# Mutating a minibinder against colipase-like protein 2

The target is colipase-like protein 2, from Eutheria.

Target sequence: MATTFALLVGVLLHCWGAHSLHTKNDRDRCFHHSECRSDCCLMDLDVGGAFCAPKGRITMACLPQTKGATNIICPCRIGLTCTSKDQMCPRRCHMI

Starting binder sequence: GLTREELARLVREYEASGRRLAARGLSPEAAEQARRILSDPEDAAEFIREAVRYYEEGLISATKLMRALEYFAVAYGYDKSEEAIDAVAEIVQQ

In silico complex, binder last:
């Protein structure tokens, strides 16, 4: 009884969480990448807090997606790779 | 890479500008977010390594690095800049 109830509650909470995933627009406040339509929750280091932001387009600065909740710089859009051409150049989005 | 001495210099410059690395620079809302976002020690360590790496690559300014470290210091409740510096130095040595 208790085990069945806990599993049902867990499934319902999981479904509700998934239903609300990736719904926030750019500039909306976020706590985790999964809240954002863009899948990037970017820290606003100047004002404080974090907000949803678009993934990098070609030539934009980038970093890989963090394992955690937020990024300092968003990763590249699908189809691009986040690399530097030279050792001393910053990482940017390039075509694969 | 970024040495402890270089990090301490950056912190001194940042604090000379009127900011405090340790636990005092963020609004209550931003502090609450920092604690939630960085609550996992492994996520916090990775956040610091990424910020330092990006600073070393010239993609973020020293000021932006210091604000990232301020987030870290707030999340972990360091009261003194030296405690935060020691913690960051240990993380980047890994």
């Amino acid at each position: 009884m208790a085990t069945t109830f806990a599993l049902l509650v867990g499934v319902l909470l999981h479904c509700w969480g998934a239903h609300s995933l990736h719904t926030k627009n750019d500039r909306d406040r976020c706590f985790h990448h999964s809240e954002c339509r863009s899948d990037c929750c970017l820290m606003d280091l100047d004002v404080g807090g974090a907000f949803c932001a678009p993934k990098g387009r070609i030539t934009m600065a980038c970093l890989p997606q963090t394992k955690g909740a937020t990024n300092i710089i968003c990763p590249c859009r699908i189809g691009l790779t986040c690399t530097s051409k030279d050792q001393m150049c910053p990482r940017r989005c390039h075509m694969i | 890479g970024l040495t402890r001495e270089e990090l301490a210099r950056l912190v001194r410059e940042y604090e000379a500008s009127g900011r405090r690395l340790a636990a005092r620079g963020l609004s209550p809302e931003a502090a609450e977010q920092a604690r939630r976002i960085l609550s996992d020690p492994e996520d916090a360590a990775e956040f610091i390594r990424e910020a330092v790496r990006y600073y070393e690559e010239g993609l973020i300014s020293a000021t932006k690095l210091m604000r990232a470290l301020e987030y870290f210091a707030v999340a972990y409740g360091y009261d003194k800049s030296e405690e935060a510096i020691d913690a960051v130095a240990e993380i980047v040595q890994q």

Every structure and every change in binding described here is a computational prediction, untested by experiment.

## 1. E42M

With E42M, in binder helix 3, the modelled interface deteriorates relative to the starting design, our first reference. E42 has no stable contact with the target, yet the methionine variant cannot be placed reliably. The contacts do not explain this loss, and the mutation is dropped.

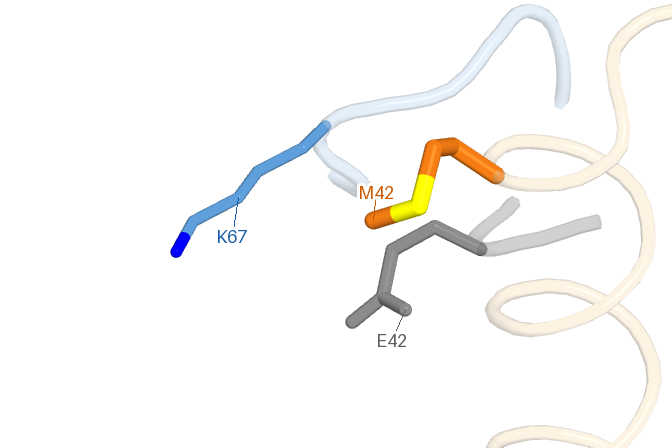
E42M is shown near target K67, with the old side chain in gray, the new one in orange and the target in blue. Throughout, dashed lines are the polar contacts of just the one model drawn; the description keeps to bonds found in a majority of the models.

## 2. E29M

The modelled interface deteriorates with E29M, in helix 2, so the reference stands. The glutamate forms a salt bridge with target R29, which neutral methionine cannot reproduce. Losing that charge pair may be why the variant's binding mode is uncertain.

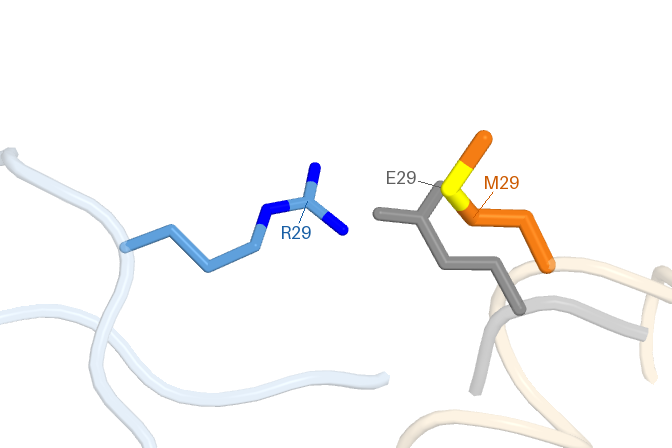
E29M is shown with target R29.

## 3. I37M

I37M, also in helix 2, makes the modelled interface deteriorate and is discarded. The isoleucine rests against target M43 and T70, whereas the variant finds no convincing placement. Both side chains are hydrophobic, so the longer, more flexible shape of methionine is a plausible cause.

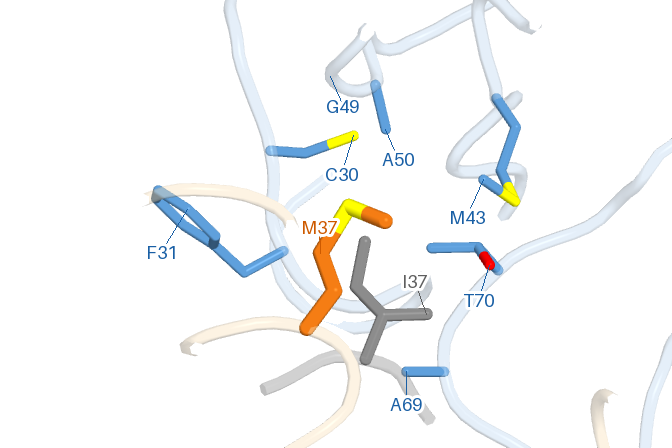
I37M appears among target residues including F31, M43 and T70.

## 4. K64V

This step tries K64V in helix 4, and the modelled interface deteriorates. The lysine pairs with target D46, and with a short, uncharged valine in its place the binder's position becomes unclear. The lost salt bridge is a likely reason, and K64 stays.

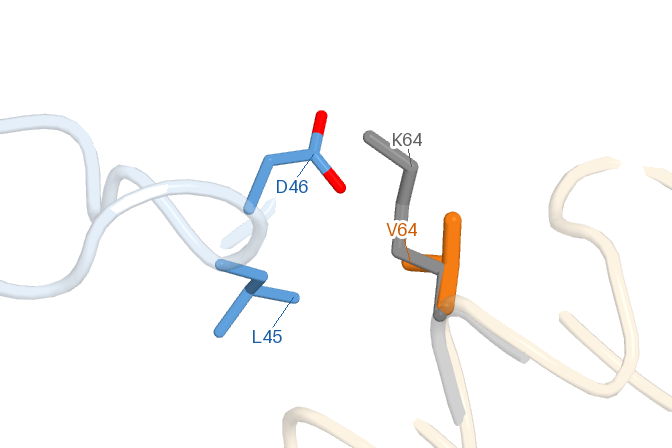
K64V is laid onto the earlier design's pose, beside target L45 and D46.

## 5. Y76R

With Y76R, in helix 4, the modelled interface improves, and this variant becomes the reference. Neither tyrosine nor arginine keeps a steady hold on the target, so the contacts offer no explanation. An indirect effect on the binder's surface or charge is possible.

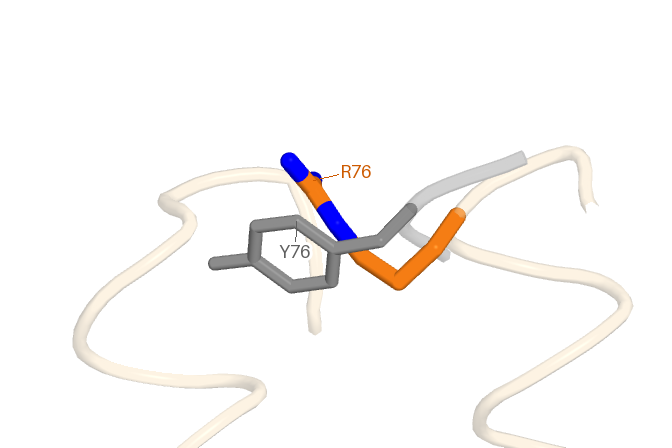
Y76R is shown with no target residue close enough to draw.

## 6. D43S

D43S, in helix 3, leaves the modelled interface essentially unchanged and is not adopted. Neither side chain consistently reaches the target. Elsewhere, binder L59 moves from target P90 to R91, binder R67 gains a salt bridge with target D46, and binder R53 no longer sits near the like-charged target R91. Favorable as some of these changes look, they bring no net predicted benefit.

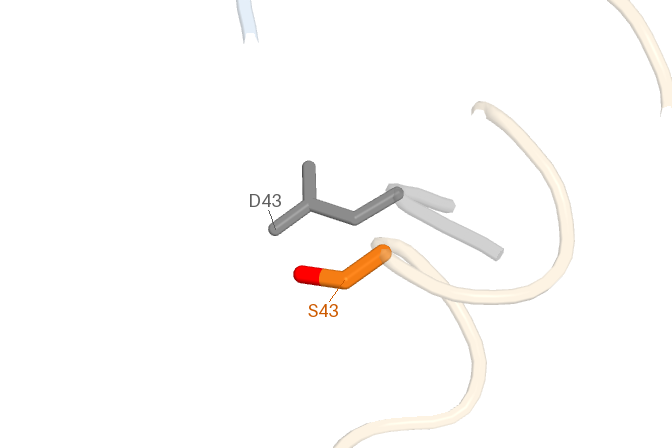
D43S is shown without target residues, as none lies nearby.

## 7. Y71E

The modelled interface holds about level with Y71E, in helix 4, and the reference keeps its tyrosine. That residue lies against target M43, L45, G48 and G49 and hydrogen-bonds to the G49 backbone. Glutamate retains only a hydrogen bond to that backbone. The ring's packing may therefore matter less than its extent suggests.

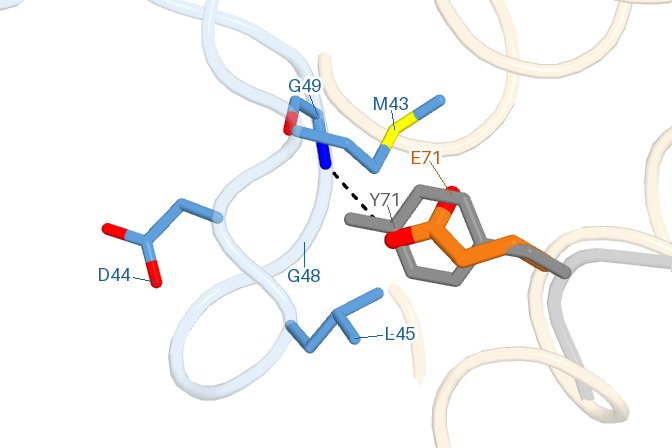
Y71E is shown with target M43, D44, L45, G48 and G49.

## 8. I37V

I37V causes the modelled interface to deteriorate, and isoleucine is retained. Valine meets the same target residues, F31, M43 and T70, but with one carbon fewer it probably fills the space less well. Together with I37M, this suggests that the site is sensitive to both size and shape.

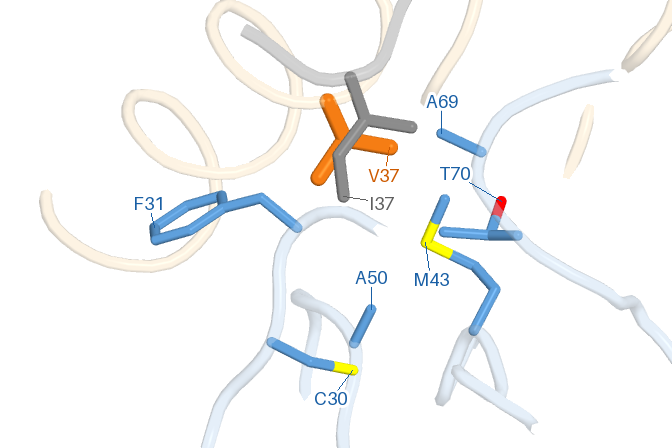
I37V appears among target residues including F31, M43 and T70.

## 9. Q33Y

After Q33Y, in helix 2, the modelled interface deteriorates sharply, and the mutation is rejected. The glutamine hydrogen-bonds to target R29 and to the backbone of target C30 and A50, while nestling against target F31 and G49. The tyrosine variant has no dependable bound arrangement. A glutamine amide can donate and accept hydrogen bonds within a small space, a geometry that a bulky phenol probably cannot copy.

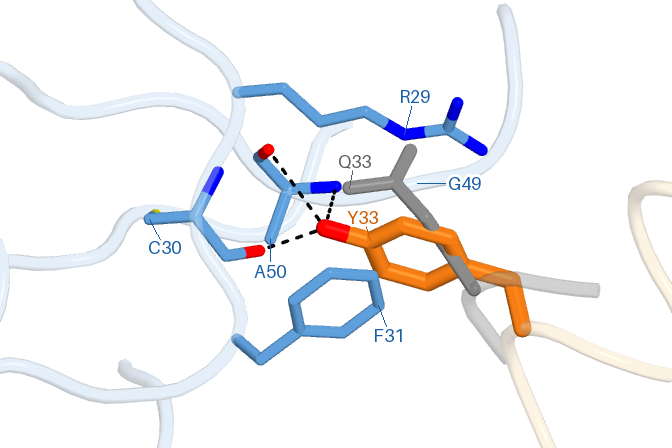
Q33Y is shown with target R29, C30, F31, G49 and A50.

## 10. K64L

With K64L the modelled interface deteriorates, leaving the reference as it is. Leucine trades the salt bridge to target D46 for hydrophobic contact with target L45. Binder R67 picks up a salt bridge to that aspartate, while binder A68 loses touch with target L45. Since both valine and leucine fall short, the lysine's charge seems more valuable here than added hydrophobicity.

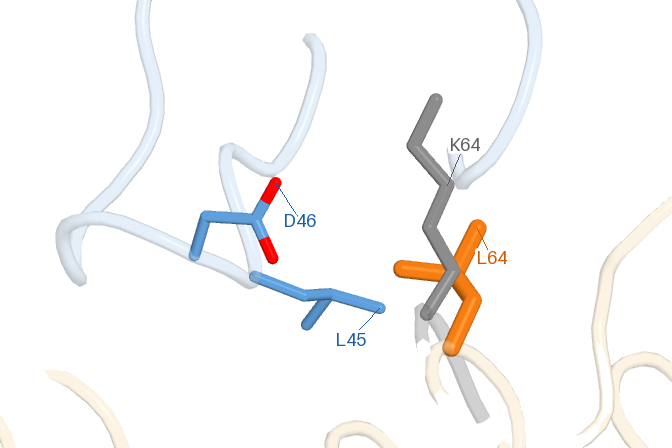
K64L is shown with target L45 and D46.

## 11. E29H and Y54Q

This step combines E29H in helix 2 with Y54Q in helix 3, and the modelled interface deteriorates greatly. In the reference, binder E29 lies along target R29 and forms a salt bridge with it, while binder Y54 covers target L63 and I72. The double mutant cannot be positioned with confidence. Losing the negative charge or the aromatic surface could each do harm, but their shares cannot be separated, and neither mutation is kept.

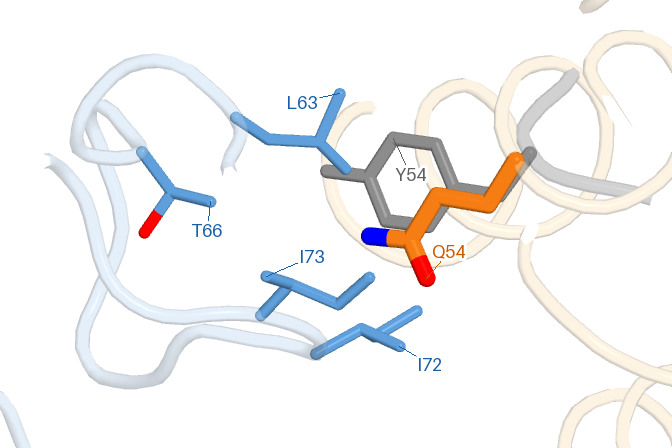
Y54Q is shown with target L63, T66, I72 and I73.

## 12. R36Y

The modelled interface deteriorates when R36Y is made in helix 2, so arginine stays. Both side chains lean on target F31, which leaves the difference unexplained by contacts alone. Flexible arginine may simply settle against that ring more easily than tyrosine does.

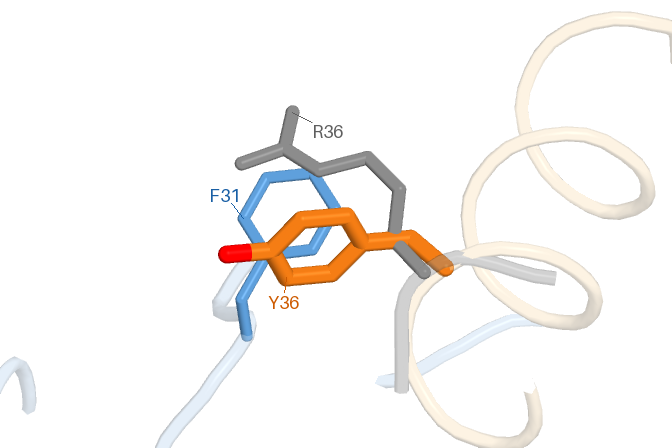
R36Y is shown with target F31.

## 13. E46R and E90R

E46R in helix 3 and E90R in helix 5 arrive together, and the modelled interface improves. Both enter the reference alongside Y76R. Neither glutamate has a lasting target contact; afterwards, binder R46 just grazes target G68, and binder R90 still has no regular partner.

Elsewhere, binder R53 is no longer close to target R91, binder L59 switches from target P90 to R91, and binder Y54 loses target I72. Reduced charge repulsion might help, but D43S removes the same like-charge pairing without benefit. The cause remains unclear, and neither mutation can take the credit alone.

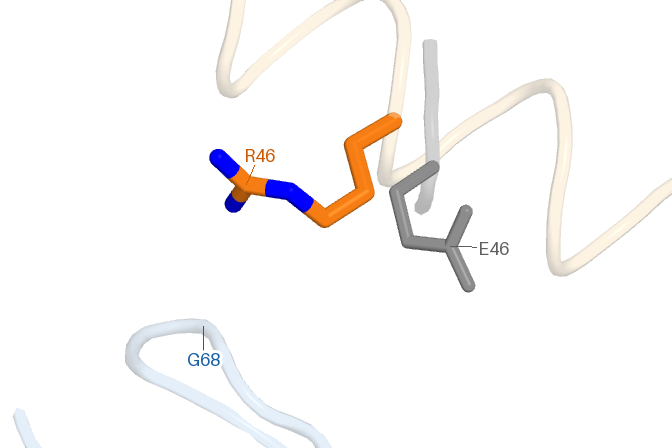
E46R is shown with target G68.

## 14. T63V

T63V, in helix 4, makes little difference to the modelled interface and is not carried forward. Swapping a hydroxyl for a methyl leaves this position without a stable target partner, as before. Binder Y54 regains target I72 and binder A68 meets target L45, while binder A30 parts from target G48.

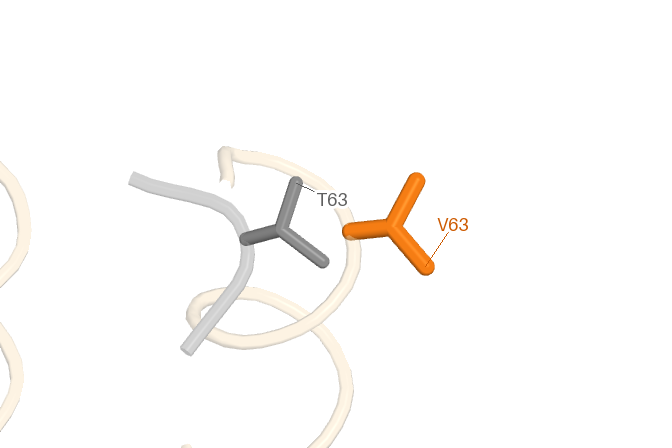
T63V is shown with no target residue near enough to include.

## 15. L59G

With L59G, in the loop between helices 3 and 4, the modelled interface improves markedly, giving a new reference. The leucine sits against target L63 and R91, whereas glycine only brushes target P90. Meanwhile, binder E50 gains contact with target L63 and I72, and binder Y54 with target I72, although binder A30 loses target G48.

Removing bulk, or allowing backbone angles that favor glycine, may let helix 3 settle more closely onto this hydrophobic patch. A side chain can touch the target and still, it seems, obstruct a better fit.

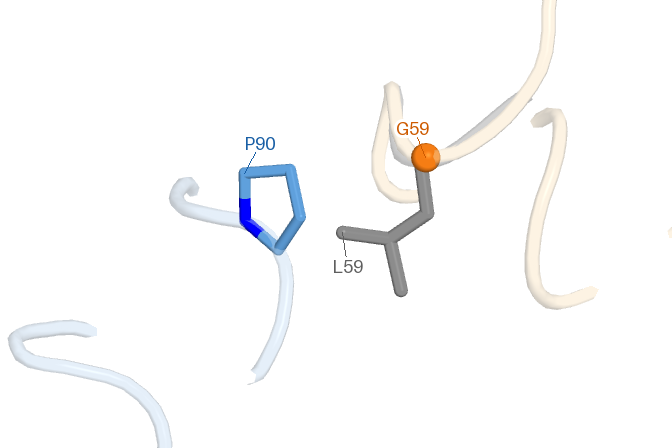
L59G is shown near target P90, with the old binder laid onto the new pose.

## 16. Y54W

Y54W makes the modelled interface deteriorate severely and is set aside. The tyrosine fits against target L63, I72 and I73, but with tryptophan no trustworthy binding mode emerges. The larger double ring probably does not fit where the single ring does.

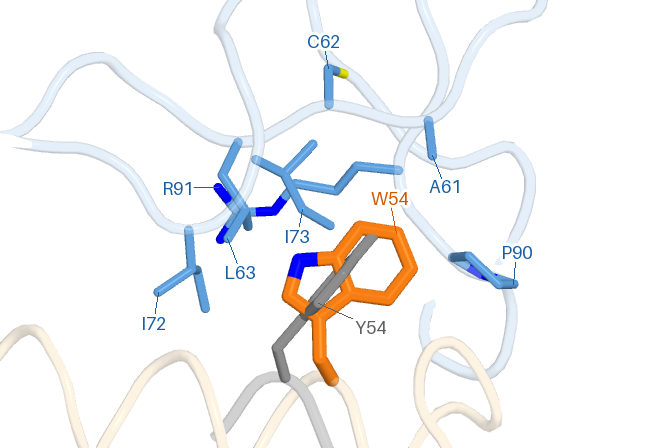
Y54W appears among target residues including L63, I72, I73, P90 and R91.

## 17. A51M

The modelled interface deteriorates steeply with A51M, in helix 3, so alanine remains. Alanine only skims target I72, while methionine makes glancing contact with target L45 and I73, and the whole binder shifts. Binder I37, E50 and Y54 gain contacts with target I72, R91 and A61, respectively, but binder Q33 loses its hold on target R29 and its hydrogen bond to the target C30 backbone. The longer side chain may act as a wedge, disturbing interactions on the neighboring helix.

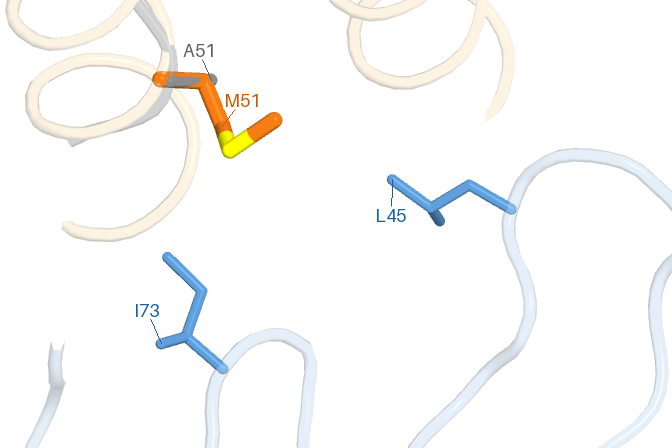
A51M is shown with target L45 and I73, with the old binder laid onto the new pose.

## The resulting design

The best design is the reference from step 15, carrying E46R, L59G, Y76R and E90R. Its modelled interface is greatly improved over the start and is predicted with confidence.

Final binder sequence: GLTREELARLVREYEASGRRLAARGLSPEAAEQARRILSDPEDAARFIREAVRYYEEGGISATKLMRALEYFAVARGYDKSEEAIDAVARIVQQ

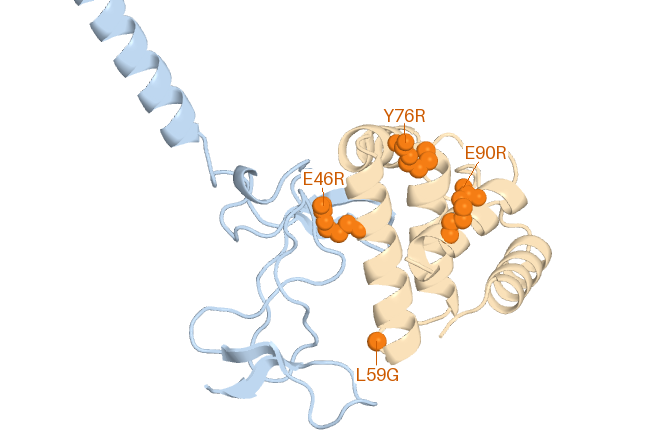
The whole final complex shows the target in pale blue and the binder in pale orange, with orange spheres marking the side chains that differ from the start.

## What this target wants from a binder

On binder helix 2, the predictions favor glutamine at 33 to hydrogen-bond with target R29 and the nearby backbone, and isoleucine at 37 against target F31 and T70. They also favor binder R36 beside target F31, and binder E29 beside target R29, although that pair touches without a salt bridge in the final model.

On helix 3, they favor tyrosine at 54 over the hydrophobic patch of target L63, I72 and I73, a small residue at 51, and glycine at 59 in the following loop. Binder F47 and E50 also contact this region, but no step tests them. On helix 4, lysine at 64 is preferred opposite target D46, while position 71 tolerates either tyrosine or glutamate, each hydrogen-bonding to the target G49 backbone. Arginine at binder position 76, and at 46 and 90 as a pair, is favored for reasons the contacts leave open.

The predictions argue against adding bulk at binder positions 33, 51 and 54, reshaping I37, or replacing the charged residues at 29, 36 and 64 with hydrophobic or aromatic ones.